Researcher: The site on FlbT, a probable flagellum biosynthesis repressor from Rhodopseudomonas palustris, is largely helical and mixes leucines and isoleucines with charged and polar residues. An antibody has to cover those oily groups without leaving buried charges unpaired.

The target is: MPLRVELKPFERIVIGQSVITNSDTRTTFLIDGDAPILREKDILTAETANTPVKRIYLCVQMMYLQNDIPAYQDLYLGFIKELIEAVPSFRETIEATSNHILSGNLYKALRELRPLIKREEELLSR

The starting Fv is: VH: QVQLVQSGAEVKKPGASVKVSCKASGYDFNFGLYHWVRQAPGQGLEWMGYIGPIVQMTKYNEKFKGKATMTSDTSASTAYMELSSLRSDDTAVYYCARSENLISLELRYWGQGTTVTVSS VL: DIVMTQSPSTLSASVGDRVTITCKASQSISDYLAWYQQKPGKAPKLLISDATTLQSGVPSRFSGSGSGTEFTLTISSLQPDDFATYFCQQNGFSTSTFGQGTKLEIK

This is the structural model for those sequences.
Amino acid sequence: MPLRVELKPFERIVIGQSVITNSDTRTTFLIDGDAPILREKDILTAETANTPVKRIYLCVQMMYLQNDIPAYQDLYLGFIKELIEAVPSFRETIEATSNHILSGNLYKALRELRPLIKREEELLSR
Amino acid sequence: QVQLVQSGAEVKKPGASVKVSCKASGYDFNFGLYHWVRQAPGQGLEWMGYIGPIVQMTKYNEKFKGKATMTSDTSASTAYMELSSLRSDDTAVYYCARSENLISLELRYWGQGTTVTVSS
Amino acid sequence: DIVMTQSPSTLSASVGDRVTITCKASQSISDYLAWYQQKPGKAPKLLISDATTLQSGVPSRFSGSGSGTEFTLTISSLQPDDFATYFCQQNGFSTSTFGQGTKLEIK
């Protein structure tokens, strides 16, 4: 089933290898295919990935967008080790994320990490 | 119940290569990590690395980088390990084994082992 | 690289004895430690995962303890079936390392 996408004015979305910037009006369209897709709100950069969980997210994001697990797997494995050593209660979610990576479901891996980012923010705000 | 059945014994000359197979049955091949473990005659166990079969995610023990190549064929539910440029000290039993996740690599299921003999 | 050192390398004991095998890691591995039993001509068999978790079908006379850098496998009362070689394995995250093995022999 095609994916329905709605973009706000000037909103950016990554589709495959391309970055699309919407014009000054709201746009709706259908996407049919297997290209990686991430909306601007779901994209982290080196600057914004400033916590351990966000760095893991960026790593998986690069695996997904570039379709290149080998390029990022060692960095991912190092980051999850550091995280679980510091915050053992996060282990279950990282196991689920890792299983999604192993099965090639990188978008699901990113979705698994989004609630963990929120849990991390709560932990850091104390 | 997971069963891992390996290919038969091999006798090779120095400089040759060998490819050992590990066929999984009784479980979904795609939901595990397949490891290779070496045991030289009279010696202990050496971990060589693993492969996750769907995306062929691999991790090698540094000792075996360039020596061993791990691949998989999901349509045949089979993991492979190839050794190149064989030397006499590559003579060993090679086991495949399976673990369930990336966090904890305990080896729950084991193949019967494949003896590789390298002699001139 | 994490080095796993087992002691003793060889252990002689009689049926009914309590035996202890120790495994030391060169750096902390938390509880990412497994124990295996191997009989001649056979593949290893997983006995204990996560340092202390006994696997299904393994007799309760086997137990594991420890965390960090020092771990122990204990057999409370040896049976004839227990004479074998035992290996520990560091198994956390990206790599794995086995100890050199402990051969448990009949006295």
């Amino acid at each position: 089933m095609p994916l329905r996408v709605e973009l706000k004015p000037f909103e950016r979305i990554v589709i495959g290898q391309s970055v699309i910037t919407n014009s000054d009006t709201r746009t709706t369209f259908l996407i049919d295919g297997d290209a990686p897709i991430l909306r601007e709100k779901d994209i982290l950069t080196a600057e914004t990935a400033n916590t351990p969980v966000k760095r893991i997210y960026l790593c998986v994001q690069m695996m997904y967008l570039q379709n290149d697990i080998p390029a990022y797997q060692d960095l991912y494995l190092g980051f999850i080790k550091e995280l679980i050593e510091a915050v053992p209660s996060f282990r279950e979610t990282i196991e689920a994320t890792s299983n999604h990576i192993l099965s090639g479901n990188l978008y699901k891996a990113l979705r698994e990490l989004r609630p963990l980012i929120k849990r991390e923010e709560e932990l850091l705000s104390r | 119940q997971v069963q891992l059945v390996q290919s038969g014994a091999e006798v090779k000359k120095p400089g040759a290569s060998v490819k050992v197979s590990c066929k999984a049955s009784g479980y979904d091949f795609n939901f595990g990590l397949y490891h290779w473990v070496r045991q030289a005659p009279g010696q202990g166990l050496e971990w060589m690395g693993y492969i996750g079969p769907i995306v062929q995610m691999t991790k090698y023990n540094e000792k075996f980088k360039g020596k061993a190549t791990m691949t998989s064929d999901t349509s045949a539910s089979t993991a492979y390990m190839e050794l190149s440029s064989l030397r006499s000290d590559d003579t060993a039993v090679y086991y495949c084994a399976r673990s369930e996740n990336l966090i904890s690599l305990e080896l729950r299921y084991w193949g019967q082992g494949t003896t590789v003999t390298v002699s001139s | 690289d994490i080095v796993m050192t087992q002691s003793p390398s060889t252990l002689s004991a009689s049926v009914g004895d309590r035996v202890t095998i120790t495994c030391k890691a060169s750096q902390s591995i938390s509880d990412y430690l497994a124990w295996y039993q191997q009989k001649p001509g056979k593949a290893p068999k997983l006995l204990i995962s996560d340092a202390t978790t006994l696997q299904s079908g393994v007799p309760s006379r086997f137990s594991g303890s420890g965390s960090g850098t020092e771990f122990t496998l204990t057999i409370s009362s040896l049976q004839p079936d227990d004479f074998a070689t035992y290996f520990c394995q560091q198994n956390g995250f990206s790599t794995s390392t086995f100890g050199q093995g402990t051969k448990l022999e009949i006295k």

Modeller: Every structure here is a computed prediction, and every outcome is calculated from its interface, not measured. HC and LC mark the binder's heavy and light chains, each numbered sequentially.

Researcher: Following HC T58→I in CDR-H2, how does the binder compare with the start?

Modeller: It is predicted to bind comparably. Both residues hydrogen-bond to target Q73 through their backbone, which probably explains why the side chain matters little. HC F31 gains contact with target N99, while HC M57 loses target L77. The start remains the running best.

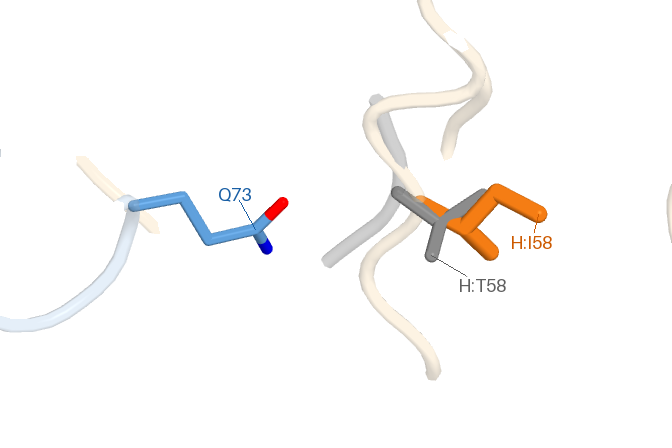
HC T58→I beside target Q73, with the old side chain gray, the new one orange and the target blue. Here and below, any dashes link polar atoms that lie close in one sampled model; the text follows the consensus of the predictions, so the two can differ.

Researcher: Is it true, as my colleague thinks, that HC G52→I with LC F93→I binds more poorly?

Modeller: Yes, predicted binding is far worse. HC G52 only grazes target L102, while LC F93, in CDR-L3, lies against target I80, K81 and I84. The mutant cannot be placed reliably. Crowding where glycine sat, loss of the ring, or both could be responsible.

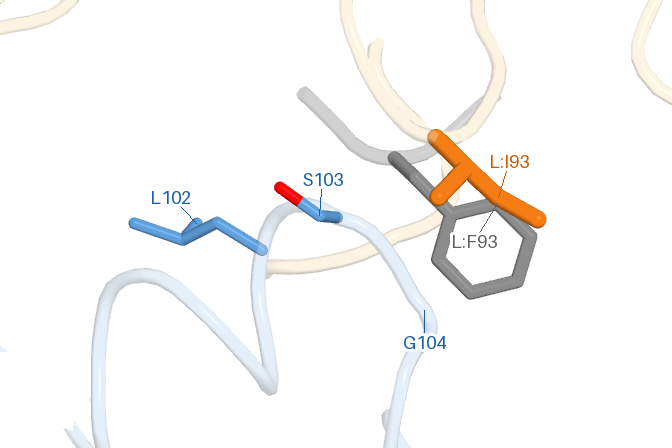
LC F93→I, with the old binder laid onto the new pose and target L102, S103 and G104 drawn.

Researcher: Does binding get worse or better with HC I54→L in CDR-H2?

Modeller: Most likely neither, by the prediction. Both isomers rest against target S103, which HC F31 now also reaches. HC K59 loses its salt bridge to target D74, and HC M57 and I103 lose target L77 and R91 respectively, with no clear net cost.

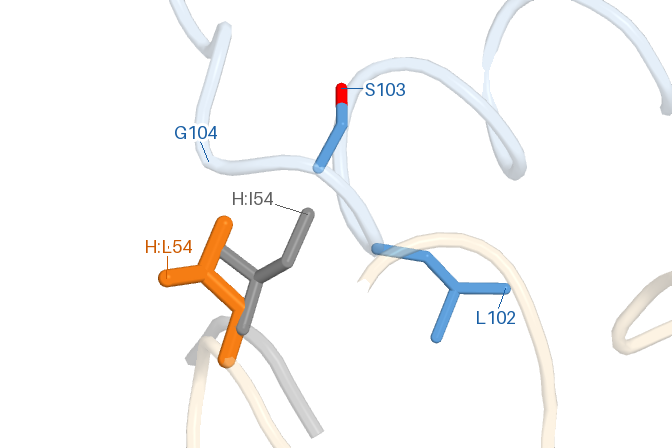
HC I54→L near target L102, S103 and G104.

Researcher: Is complex formation favoured or disfavoured by HC L102→Y in CDR-H3?

Modeller: Strongly disfavoured in the model. The leucine nestles among target L77, S98 and L102, whereas tyrosine yields no dependable pose. I infer that this mostly oily patch cannot accommodate a larger, rigid ring with a polar tip.

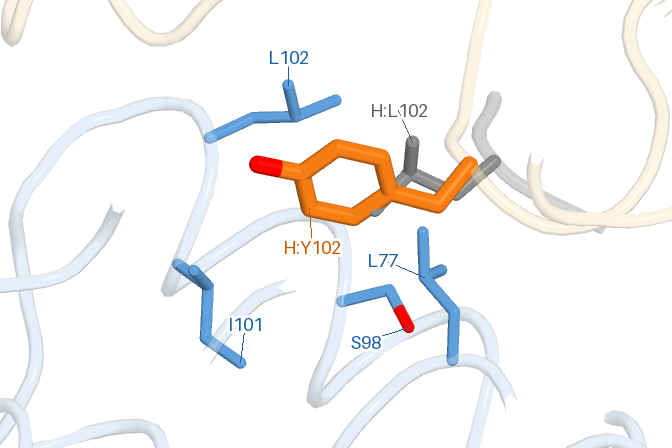
HC L102→Y with target L77, S98, I101 and L102.

Researcher: How does LC F93→Y compare with the running best?

Modeller: Its computed binding is comparable. The ring keeps target K81 and I84 but gives up I80, while HC I54 picks up target L102. The added hydroxyl seems tolerated, but the swap is not kept.

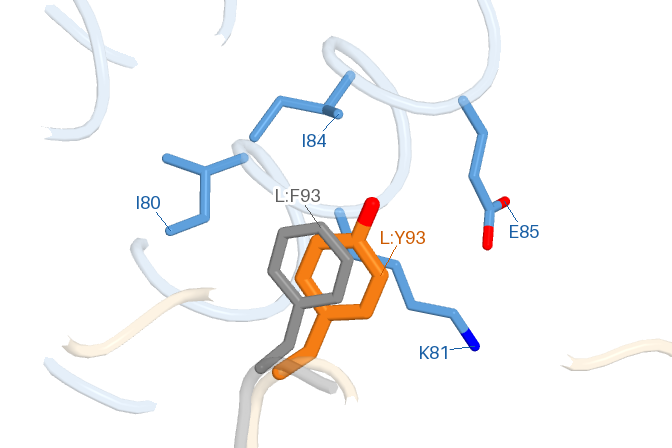
LC F93→Y with target I80, K81, I84 and E85.

Researcher: My colleague expects HC V55→R, in CDR-H2, to weaken binding. Does it?

Modeller: Yes, the predicted loss is large. Valine meets target I69, a hydrophobic partner, and with arginine the binder's placement becomes uncertain. A long, charged side chain probably fits badly there.

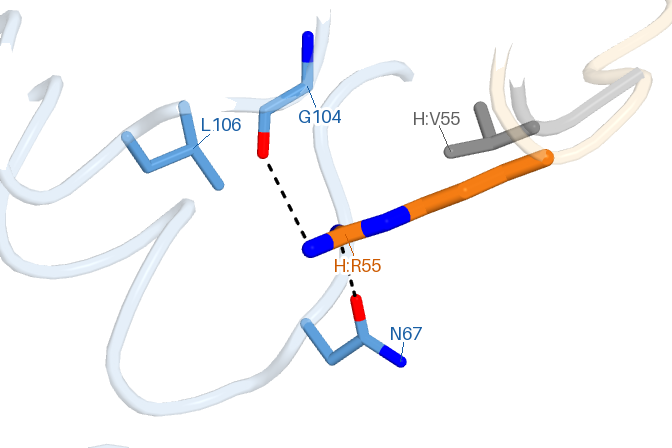
HC V55→R, with the old binder laid onto the new pose and target N67, G104 and L106 drawn.

Researcher: Is binding worse or better with LC Y32→E in CDR-L1?

Modeller: Worse, the prediction suggests. Tyrosine only brushes target I84 and R91. Glutamate forms a salt bridge to that arginine, and HC S104 gains a hydrogen bond to it. However, HC L102 loses target L77 and LC F93 loses target I80. The new polar bonds apparently fail to repay the lost hydrophobic packing.

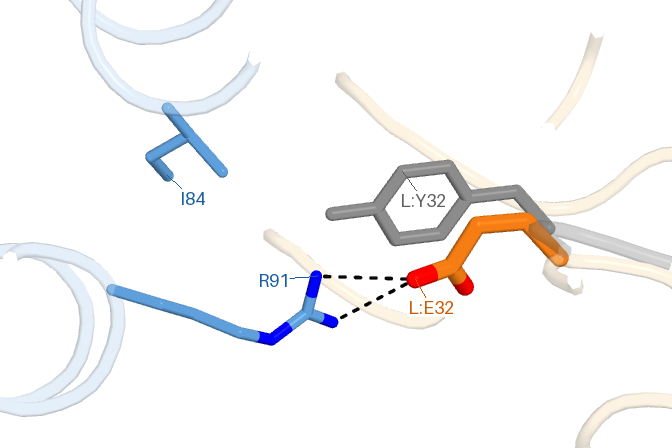
LC Y32→E beside target I84 and R91.

Researcher: Is the complex favoured or disfavoured by HC M57→S with LC F93→D?

Modeller: Heavily disfavoured, as modelled. The CDR-H2 methionine spans target Q73, L77 and L102, and the phenylalanine covers target I80, K81 and I84. With small polar replacements, no trustworthy arrangement emerges. Lost nonpolar surface is a plausible cause, though neither swap can be blamed individually.

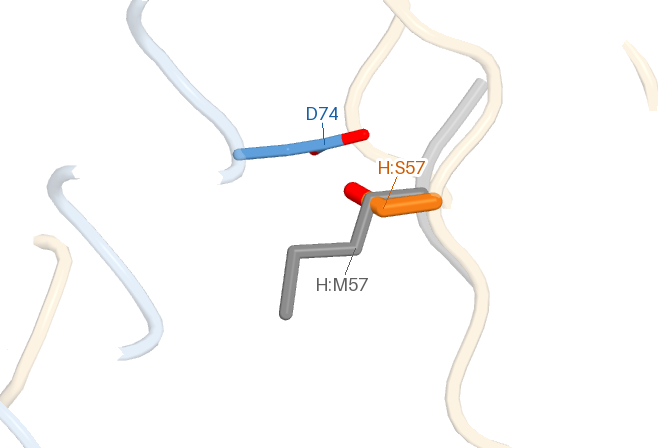
HC M57→S, with the old binder laid onto the new pose and target D74 drawn.

Researcher: Following HC F31→K in CDR-H1 and HC Q56→R in CDR-H2, how does the binder compare?

Modeller: It is predicted to bind better, and this mutant becomes the running best. Neither position touches the target consistently before or after, so contacts do not explain the gain. Added positive charge might complement acidic target residues such as D68 and D74, but that is conjecture, and the two swaps' contributions cannot be separated.

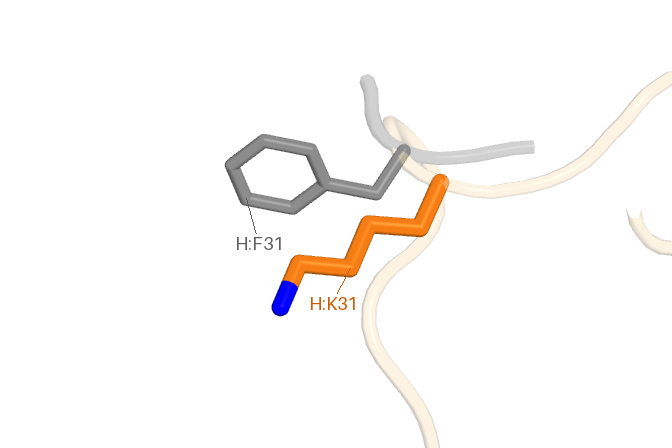
HC F31→K, with no target residue close enough to be drawn.

Researcher: Does HC V55→I with LC F93→W bind more poorly than that, as my colleague suspects?

Modeller: Yes, modelled binding is worse. The valine touches target I69 and L102 in the running best, and isoleucine adds target I101. Tryptophan retains the phenylalanine's partners. Yet HC I54 loses target S103, and HC M57 and L102 both lose target L77. Extra bulk at either position may push neighbouring residues off the surface.

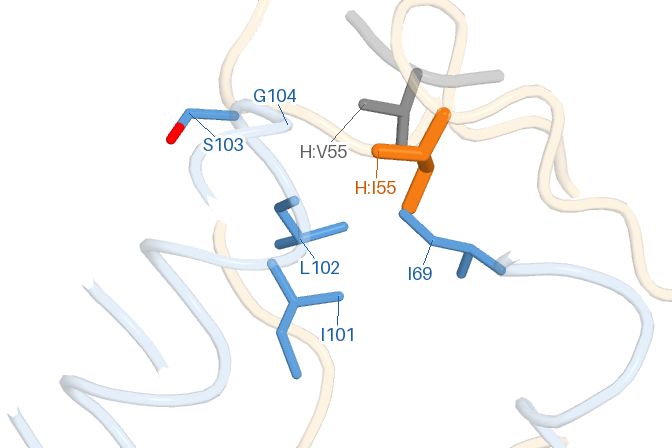
HC V55→I with target I69, I101, L102, S103 and G104.

Researcher: Does HC I54→K make binding worse or better?

Modeller: Better, according to the prediction, and the swap is carried forward. Lysine lies against target S103 just as isoleucine does, with no new salt bridge, so the contacts leave the improvement unexplained.

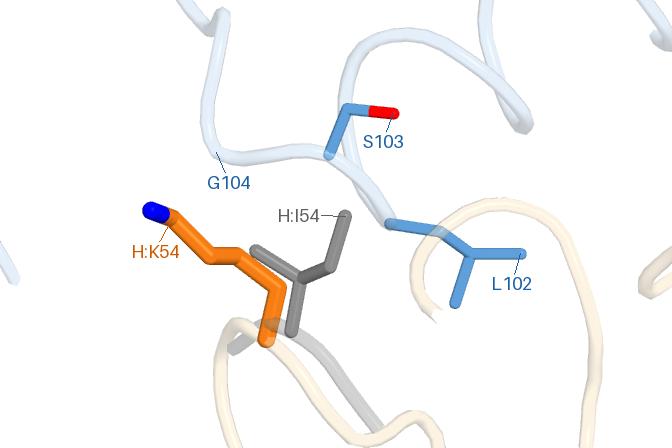
HC I54→K near target L102, S103 and G104.

Researcher: On this background, is complex formation favoured or disfavoured by HC T58→I?

Modeller: Neither, as computed, so threonine stays. The backbone hydrogen bond to target Q73 again survives. HC S104 gains a hydrogen bond to target R91 without evident benefit.

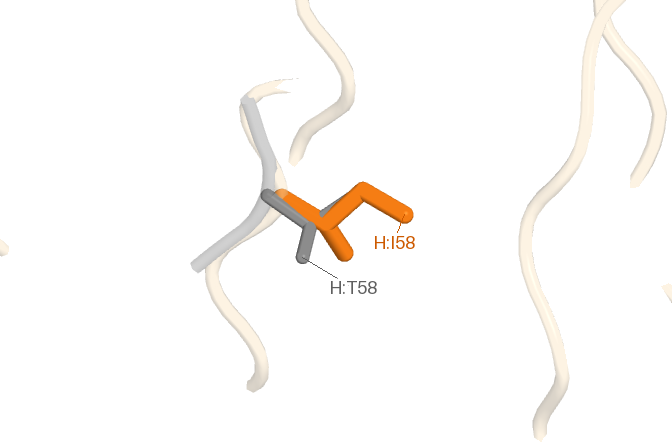
HC T58→I, with no target residue near enough to appear.

Researcher: How does HC V55→S compare with the running best?

Modeller: It is expected to bind better, and becomes the new running best. Serine keeps the valine's contacts with target I69 and L102. Since arginine and the isoleucine-containing mutant both fare worse, I infer that this spot suits a small side chain.

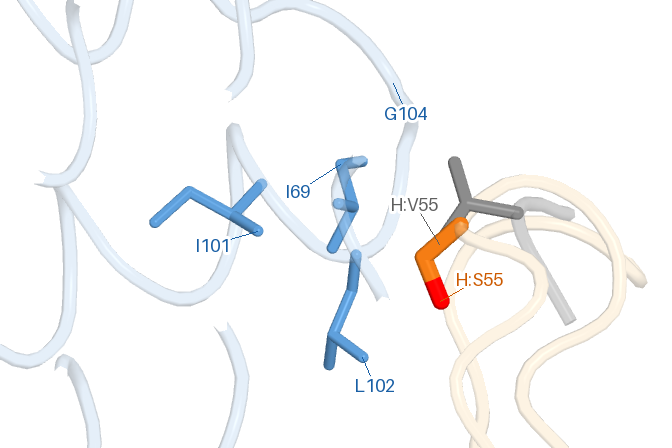
HC V55→S with target I69, I101, L102 and G104.

Researcher: My colleague thinks HC K54→F binds more poorly. Is that so?

Modeller: No, predicted binding is comparable, and lysine stays. Phenylalanine keeps target S103 and extends to target G104. Its extra contact may offset whatever lysine offers, so positive charge does not appear essential here.

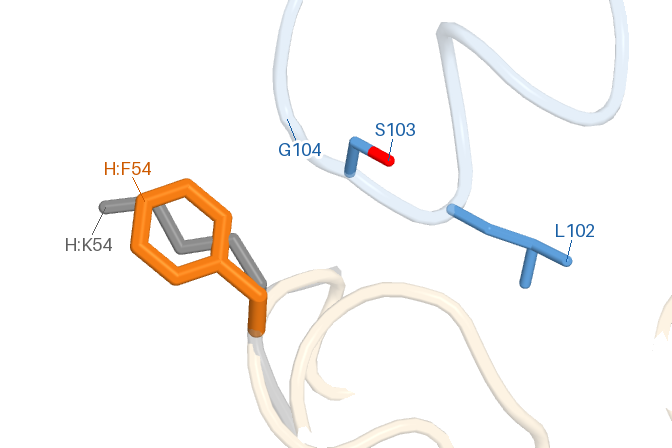
HC K54→F near target L102, S103 and G104.

Researcher: Which design ranks highest overall?

Modeller: The one carrying HC F31→K, I54→K, V55→S and Q56→R, which is predicted to bind far better than the start. In its confidently modelled interface, HC R56 hydrogen-bonds to the backbone of target N67, and LC D50 forms a salt bridge with target R91.

Its sequence is: VH: QVQLVQSGAEVKKPGASVKVSCKASGYDFNKGLYHWVRQAPGQGLEWMGYIGPKSRMTKYNEKFKGKATMTSDTSASTAYMELSSLRSDDTAVYYCARSENLISLELRYWGQGTTVTVSS VL: DIVMTQSPSTLSASVGDRVTITCKASQSISDYLAWYQQKPGKAPKLLISDATTLQSGVPSRFSGSGSGTEFTLTISSLQPDDFATYFCQQNGFSTSTFGQGTKLEIK

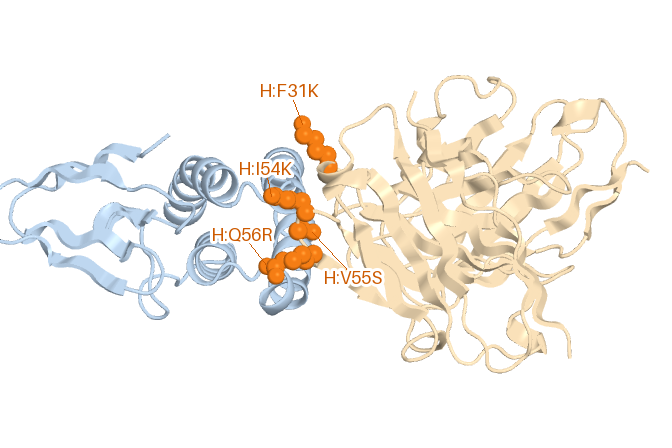
The whole final complex, with the target pale blue, the binder pale orange and side chains that differ from the start as orange spheres.

Researcher: What does this target want from a binder?

Modeller: The predictions favour hydrophobic coverage of its helices. That means leucine at HC 102 against target L77, S98 and L102, and phenylalanine or tyrosine at LC 93 over target K81 and I84. HC L33, M57 and I103 add packing, although no mutant isolates their roles. Polar links surround this core, including the HC 58 backbone to target Q73 and HC K59 to target D74.

They also favour a small serine at HC 55, lysine or phenylalanine at HC 54, and the basic pair at HC 31 and 56, taken together. They argue against tyrosine at HC 102, arginine at HC 55, enlarging HC 55 and LC 93 together, and making HC 57 and LC 93 both small and polar. Isoleucines at both HC 52 and LC 93 are also disfavoured, as is gaining a salt bridge at LC 32 at the expense of hydrophobic packing.